# Mutating a minibinder against a DUF3606 protein

The target is a DUF3606 domain-containing protein from Pseudomonadota.

Target sequence: MSKLKTEEREDLSKSKFALPEERKYPVEDKAHARNAKARAAQQEKAGNLSPADKKKVEAKADKVLDRS

Starting minibinder: SILNLKDPDIMEGLQILLNIVSSAARRYPDSRIDTAKRILEKIMREGEVAISEAKILVSLLKKVRAKYLPDNEIFKAGIETLEAVIEEAEQ

This is the structural model for those sequences.
């Protein structure tokens, strides 16, 4: 088997997202977690992201930011 | 040393910063805003920046925020993203 299976790549990439079903807002390290909060806040202000989903992004980002 | 900023998600966040800085540049006559805009535009073109220049950018953005945009939480979060990228590169 010389090629990566698409489903394995999708499962790995989903785990790094604050909204994994939508594959949005990677939070894999502190820089990405900070970035995700900025993008989610902008998208909520623009009417493209619900307040509930923004809170999900913030919660998952904060877990990454609280690591020492 | 050079920061590589070609990650598409980080670049989208930097685009948000650039949009805010560009809006501020149209409203406020201040060379610090113009310089921050120029640096961000260069980053968007090249996908990279010298660490020393990224630190200058952070310093300019903080001064711009303090004077013109103190309550802009999106702008604050964008600055913090840059700080985190710099910090990780310097470890």
């Amino acid at each position: 088997m010389s090629k990566l299976k698409t489903e394995e790549r999708e499962d790995l990439s989903k785990s790094k997202f604050a909204l994994p079903e939508e594959r949005k807002y990677p939070v894999e390290d502190k820089a990405h977690a900070r970035n995700a909060k900025a993008r989610a806040a902008q998208q909520e202000k623009a009417g493209n992201l619900s307040p509930a989903d923004k809170k999900k992004v913030e919660a998952k980002a904060d877990k990454v930011l609280d690591r020492s | 040393s050079i920061l590589n900023l070609k990650d598409p998600d980080i670049m989208e966040g930097l685009q948000i910063l650039l949009n805010i800085v560009s809006s501020a540049a149209r409203r406020y006559p201040d060379s610090r805003i113009d310089t921050a805009k120029r640096i961000l535009e260069k980053i968007m073109r090249e996908g990279e920046v010298a660490i020393s220049e990224a630190k200058i950018l952070v310093s300019l953005l903080k001064k711009v925020r303090a004077k013109y945009l103190p309550d802009n939480e999106i702008f604050k979060a964008g600055i913090e993203t840059l700080e985190a990228v710099i910090e990780e590169a310097e470890q």

All structures here are computer models, and the effects on binding are predicted from their interfaces rather than measured.

## Trial 1: E12Y

Binder E12, in helix 1, lies against target R39 and forms a salt bridge with it. Replacing it with tyrosine is predicted to weaken binding greatly, and the starting design remains the incumbent. The mutant cannot be placed reliably on the target. A likely cause is the loss of the negative charge that complements the arginine, although the bulk of the ring may also matter.

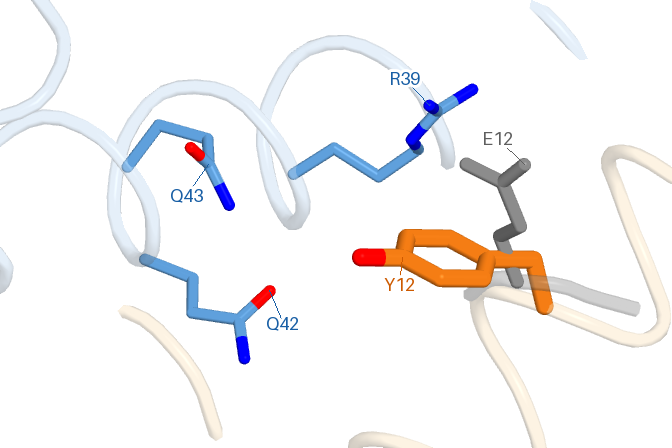
E12Y near target R39, Q42 and Q43, with the old side chain gray, the new one orange and target residues blue. Each close-up shows one of several predicted models, with close polar atoms joined by dashes; the text goes by what most predictions agree on, which may be fewer bonds.

## Trial 2: G13R

Binder G13, also in helix 1, only grazes target N35 and R39. With arginine here, the design ranks far worse and has no dependable binding geometry. Glycine probably lets the helix approach closely, whereas arginine would crowd that space and bring a positive charge toward target R39.

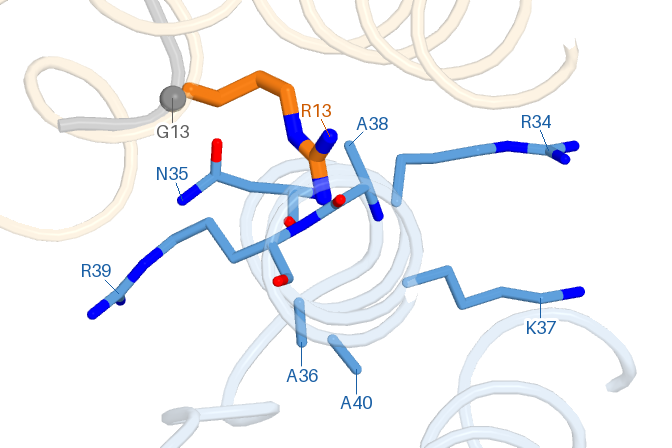
G13R superimposed on the incumbent's pose, beside target residues R34 through A40.

## Trial 3: E88Y

In helix 4, binder E88 sits close to the like charge of target D29. Predicted affinity falls when it becomes tyrosine, and the mutation is dropped. The modelled complex is too uncertain to assign contacts. Removing the repulsion is apparently not enough, perhaps because a rigid, neutral ring fits poorly beside the aspartate.

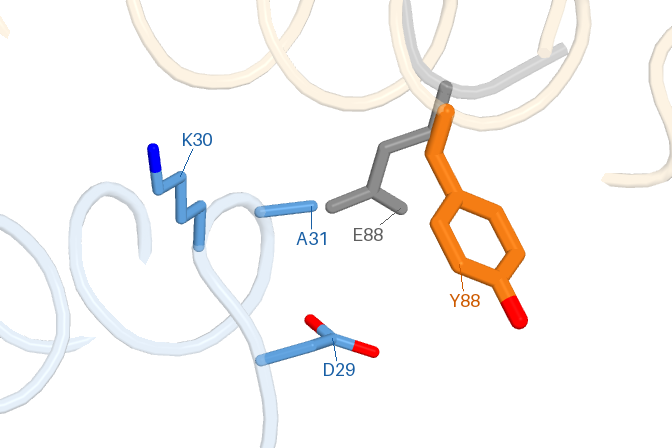
E88Y with target D29, K30 and A31.

## Trial 4: N72D

Binder N72 lies in a loop and has no persistent contact with the target. The predicted effect of an aspartate here is positive, and N72D joins the incumbent.

D72 makes no lasting contact either, but binder T81 now rests against target R34 and hydrogen-bonds to its backbone. The benefit may come from a small adjustment of helix 4, or from long-range attraction to a target face rich in lysine and arginine. The contacts do not settle the cause.

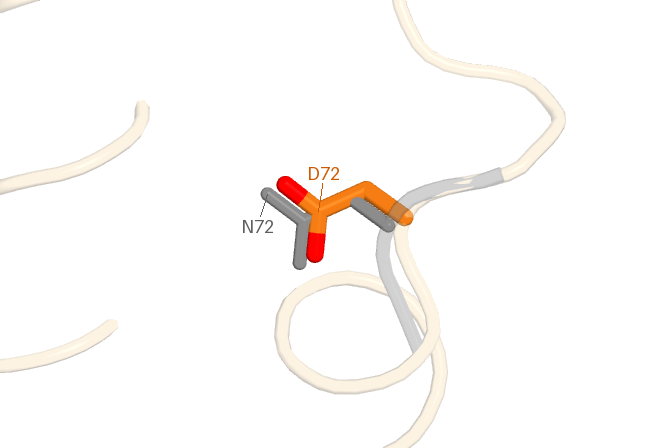
N72D, with no target residue near enough to be drawn.

## Trial 5: E88D

Binder E88, still close to target D29, is shortened by one methylene group to aspartate. The mutant ranks worse than the incumbent. D88 remains near the same target carboxylate, so the repulsion presumably persists, now with a side chain less able to turn away.

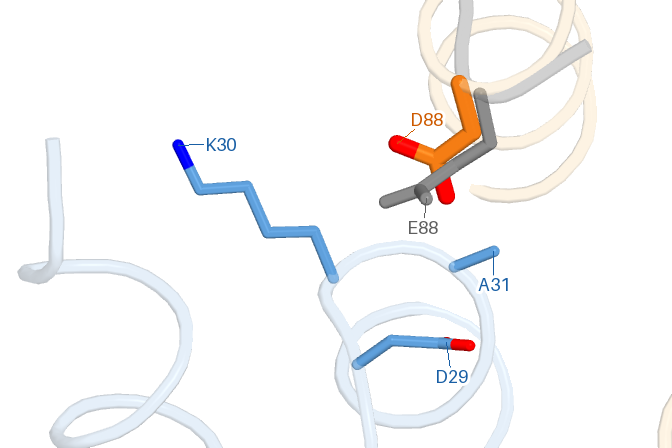
E88D beside target D29, K30 and A31.

## Trial 6: D9T

Binder D9, in helix 1, touches target P26, makes a backbone hydrogen bond with N35 and forms a salt bridge with R39. On mutation to threonine, predicted affinity falls sharply. No trustworthy arrangement of the complex emerges. Threonine cannot supply the ion pair, and its branched side chain may also suit the helix less well.

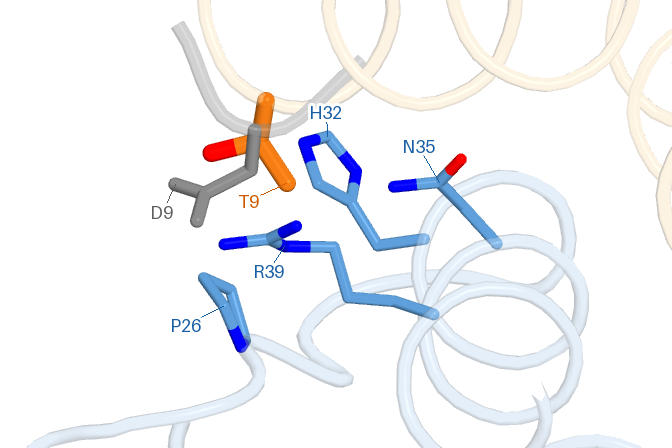
D9T among target P26, H32, N35 and R39.

## Trial 7: T81Q

Binder T81, in helix 4, nestles against target R34 and N35 and hydrogen-bonds to their backbone. Glutamine in its place is predicted to weaken binding severely. The mutant's position on the target is uncertain. Since threonine already reaches the target's main chain, there is probably no room for a longer side chain.

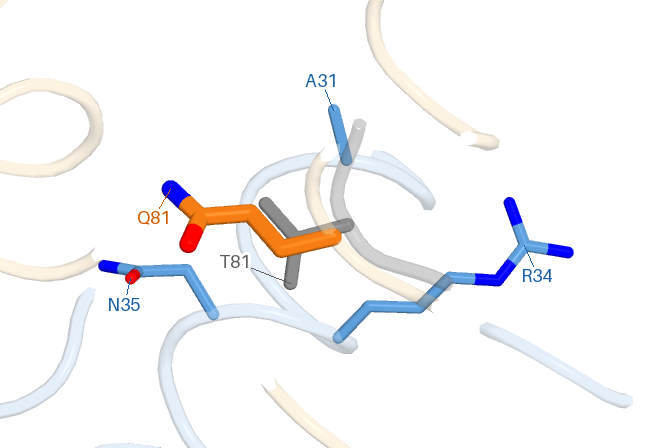
T81Q with target A31, R34 and N35.

## Trial 8: I74E

Binder I74 presents a hydrophobic side chain from helix 4 to target A41 and Q42. Changing it to glutamate has a negative predicted effect, so isoleucine stays.

E74 keeps both contacts and even adds a hydrogen bond to the backbone of target Q42. That bond may fail to repay the cost of stripping water from a carboxylate, a common penalty when a charge replaces a partly buried hydrocarbon.

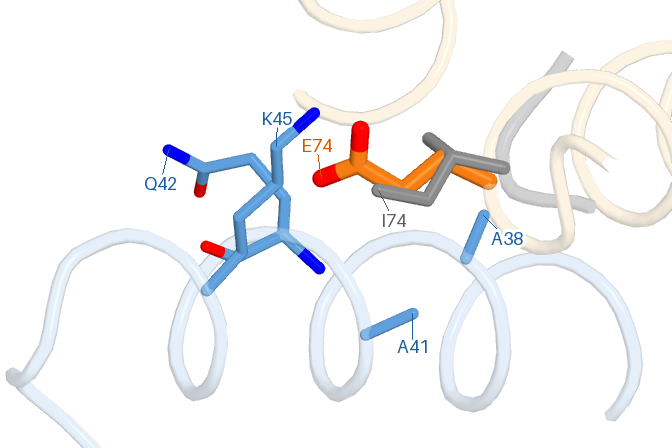
I74E near target A38, A41, Q42 and K45.

## Trial 9: T81L

Leucine replaces binder T81, putting a larger, nonpolar group where threonine meets the backbone of target R34 and N35. The design ranks far worse, and its contacts cannot be read with confidence. Polar glutamine and nonpolar leucine fare alike, which suggests that their shared problem is size.

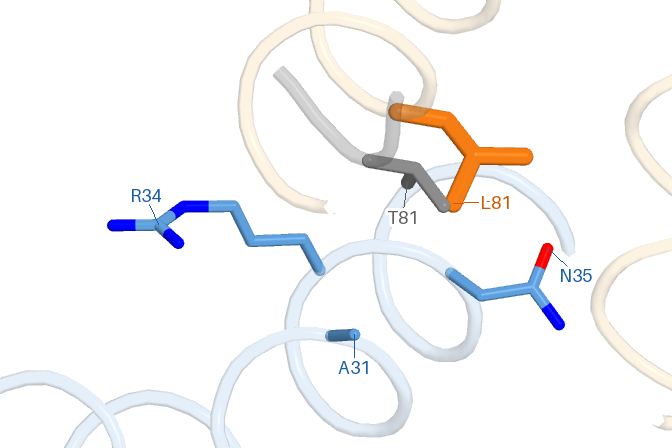
T81L facing target A31, R34 and N35.

## Trial 10: I16W

Binder I16, in helix 1, leans on target R39 and Q42. Tryptophan at this position is predicted to weaken binding and is not retained.

W16 touches the same target residues. Elsewhere, binder I10 gains contact with target A31, while binder T81 loses its packing against target R34. The large indole may shift the way the two helices sit without finding new partners of its own.

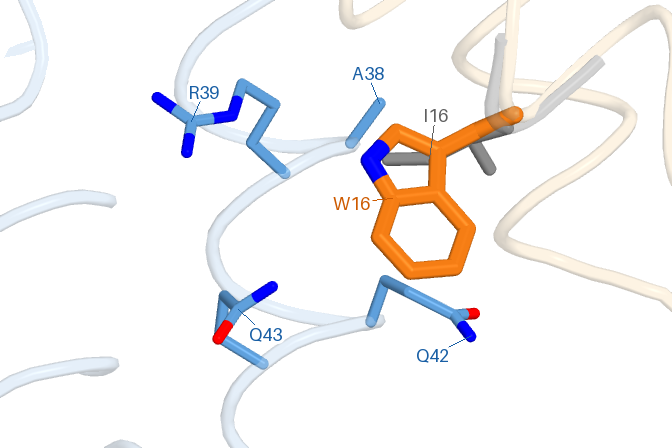
I16W alongside target A38, R39, Q42 and Q43.

## Trial 11: E88R

Arginine reverses the charge of binder E88, the acidic neighbor of target D29. Predicted affinity rises markedly, and the incumbent becomes N72D/E88R.

R88 forms a salt bridge with target D29 and lies against A31, while binder I74 gains contact with target K45. Turning repulsion into attraction is the likely source of the gain. It also fits the results for tyrosine and aspartate, neither of which offers a positive charge.

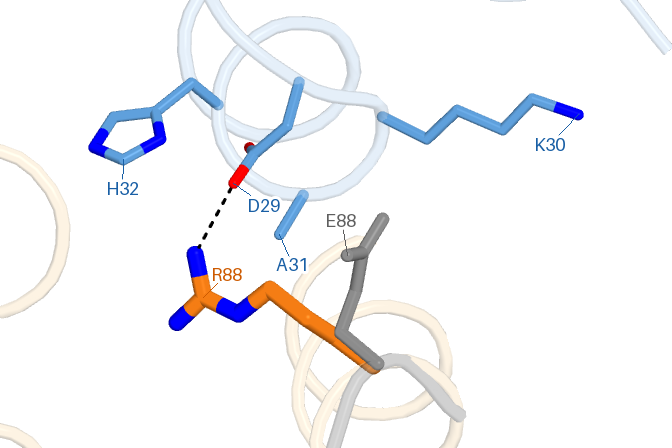
E88R with target D29, K30, A31 and H32.

## Trial 12: A84L

Binder A84, in helix 4, touches target A31. Enlarging it to leucine leaves predicted binding about the same, and the incumbent keeps alanine.

L84 reaches target K30 and R34 as well as A31, and binder E80 gains packing against R34. However, binder T81 loses its packing and hydrogen bond with that arginine, and binder I74 parts from target K45. The gains and losses appear to cancel.

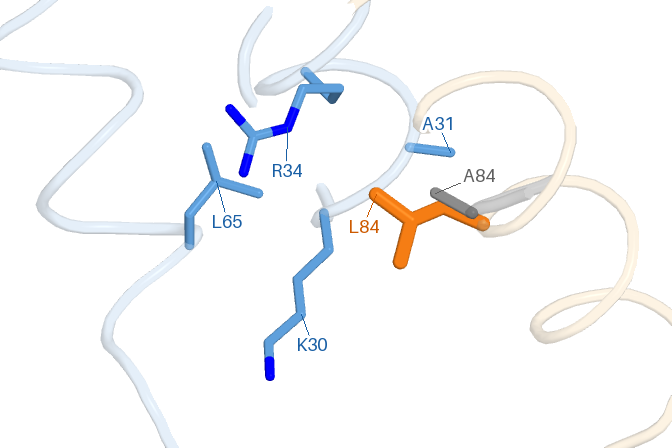
A84L near target K30, A31, R34 and L65.

## Trial 13: T81Q

Glutamine again replaces binder T81 against target R34 and N35, this time in the design carrying R88. The predicted effect is strongly negative, with no well-defined complex. The salt bridge farther along helix 4 evidently cannot offset what is probably crowding at the target's backbone.

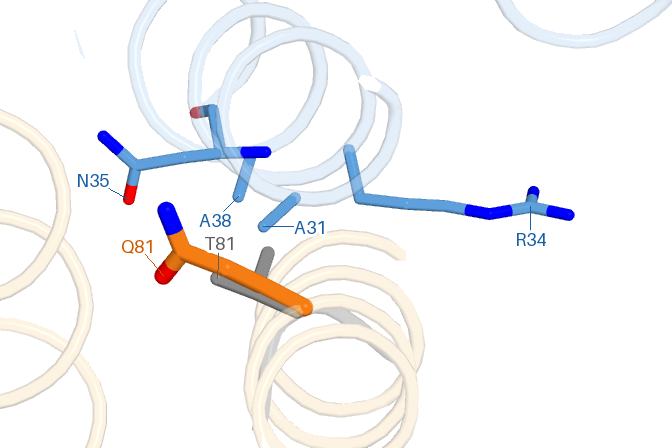
T81Q overlaid on the incumbent's pose, with target A31, R34, N35 and A38.

## Trial 14: I16F

Binder I16, which contacts target R39 and Q42, becomes phenylalanine. This mutant ranks worse than the incumbent. F16 retains the contact with Q42 but loses R39. Together with the tryptophan result, this suggests that a compact aliphatic side chain matches the surface better than a flat aromatic ring.

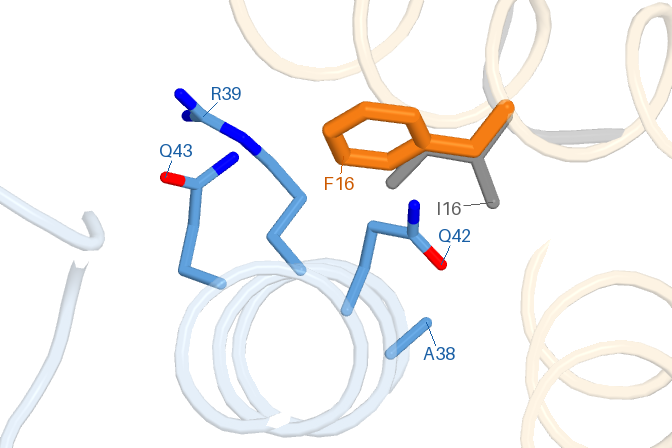
I16F beside target A38, R39, Q42 and Q43.

## Trial 15: A77Y

Binder A77, in helix 4, touches only target A38. Mutation to tyrosine is predicted to strengthen binding, making N72D/A77Y/E88R the incumbent.

Y77 spreads across target K37, A38 and A41, and binder E80 gains packing against target R34. Binder E73 acquires a salt bridge with target K54, though it also approaches the like charge of target E58. The alanine methyl groups and the hydrocarbon stem of the lysine plausibly form a shelf that the ring can cover, and the neighboring contacts may add to the benefit.

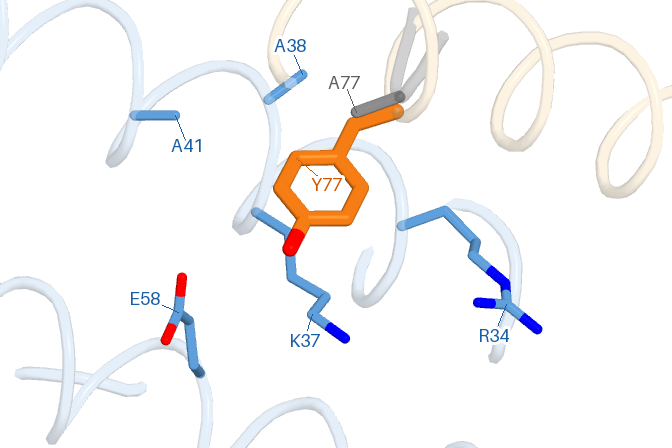
A77Y with target R34, K37, A38, A41 and E58.

## Trial 16: E12D

Binder E12, which both lies against target R39 and pairs with its charge, is shortened to aspartate. Predicted affinity is essentially unchanged, and glutamate stays. D12 keeps the salt bridge but gives up the packing. Set beside E12Y, this implies that charge matters more here than the extra reach of glutamate.

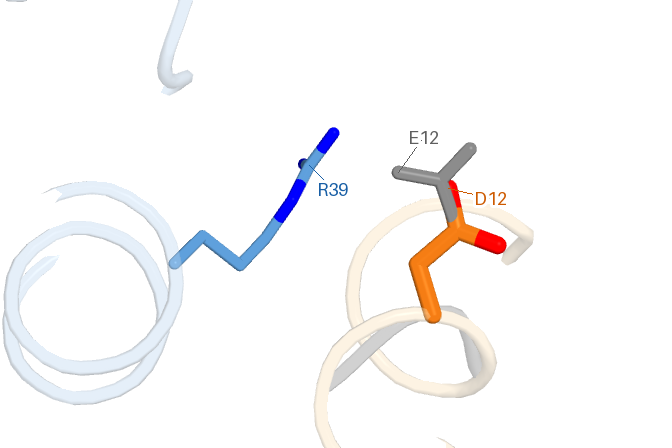
E12D opposite target R39.

## Trial 17: T81A

Alanine removes the hydroxyl group from binder T81, the residue hydrogen-bonded to the backbone of target R34 and N35. The mutant ranks about level with the incumbent and is not adopted.

A81 still fits against both target residues without those bonds. Binder R88 recovers a contact with target A31 that the incumbent lacks, while binder E80 loses its packing against R34. The hydrogen bonds thus seem dispensable, and small size best explains why alanine is tolerated where glutamine and leucine are not.

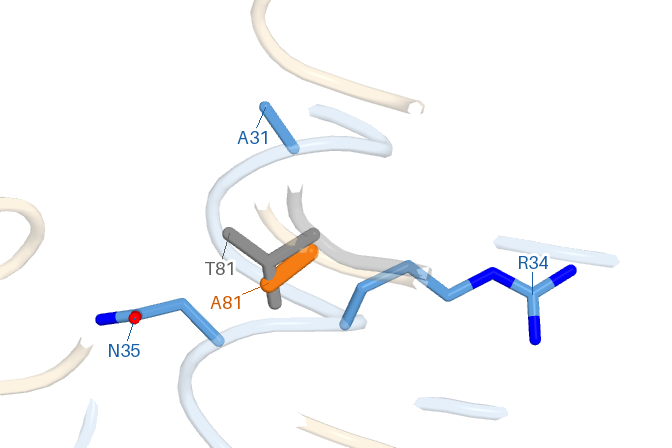
T81A near target A31, R34 and N35.

## Trial 18: G13V

Valine adds a branched side chain at binder G13, where the helix skims target N35 and R39. Predicted affinity falls steeply, so glycine is kept.

V13 contacts target N35 and A38, but binder I10 separates from target H32, and binder I16 from target R39. The valine seems to act as a wedge. Like the arginine result, this points to very little free space at the position.

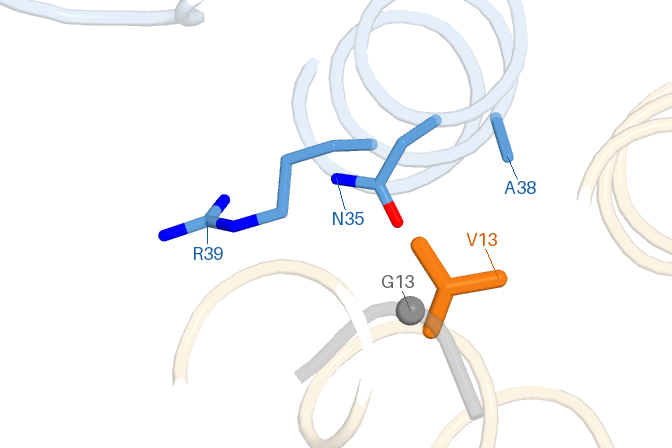
G13V with target N35, A38 and R39.

## Trial 19: I10V

Binder I10, in helix 1, sits against target H32 and N35, and valine shortens it by a single carbon. The mutation is predicted to weaken binding greatly, and the incumbent stands.

V10 holds no stable contact with the target. Binder D9 now touches and hydrogen-bonds to target H32 but loses its salt bridge with R39. The full length of isoleucine probably both fills this spot and helps keep its neighbor in position.

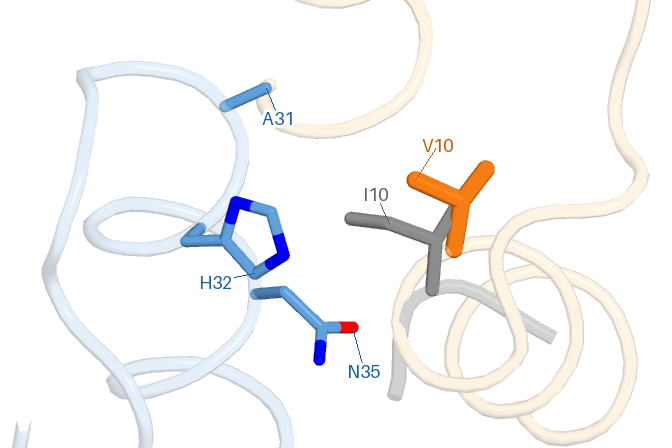
I10V beside target A31, H32 and N35.

## The final design and what the target favors

The best design is N72D/A77Y/E88R, which ranks far better than the start and has a confidently modelled interface.

Final sequence: SILNLKDPDIMEGLQILLNIVSSAARRYPDSRIDTAKRILEKIMREGEVAISEAKILVSLLKKVRAKYLPDDEIFKYGIETLEAVIERAEQ

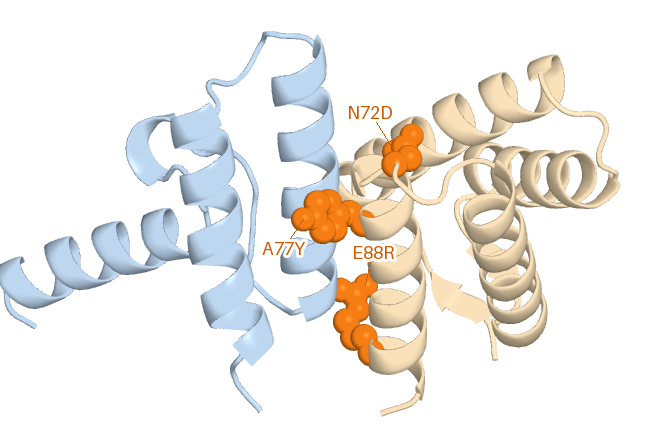
The final complex, with the target pale blue, the binder pale orange and the side chains of N72D/A77Y/E88R as orange spheres.

Along binder helix 1, the predictions favor acidic residues at positions 9 and 12 to pair with target R39, with either glutamate or aspartate serving at 12. They also favor a close fit: isoleucine at 10 against target H32 and N35, glycine at 13, and isoleucine at 16 against target R39 and Q42.

Along helix 4, they favor a positive charge at 88 opposite target D29, tyrosine at 77 over target K37, A38 and A41, and a hydrophobic residue at 74. Position 81 is best kept small, as threonine or alanine, while 84 accepts alanine or leucine. Aspartate at loop position 72 appears to help indirectly. Binder D7 hydrogen-bonds to target H32, and binder E73 and E80 pair with target K54 and R34, respectively, but no mutation tests these three positions.

The predictions disfavor added bulk at binder positions 13 and 81, aromatic rings at 12, 16 and 88, acids at 74 and 88, a shorter side chain at 10, and the loss of either acid facing target R39. Added contacts appear to help only when their chemistry suits the local surface and both helices stay seated.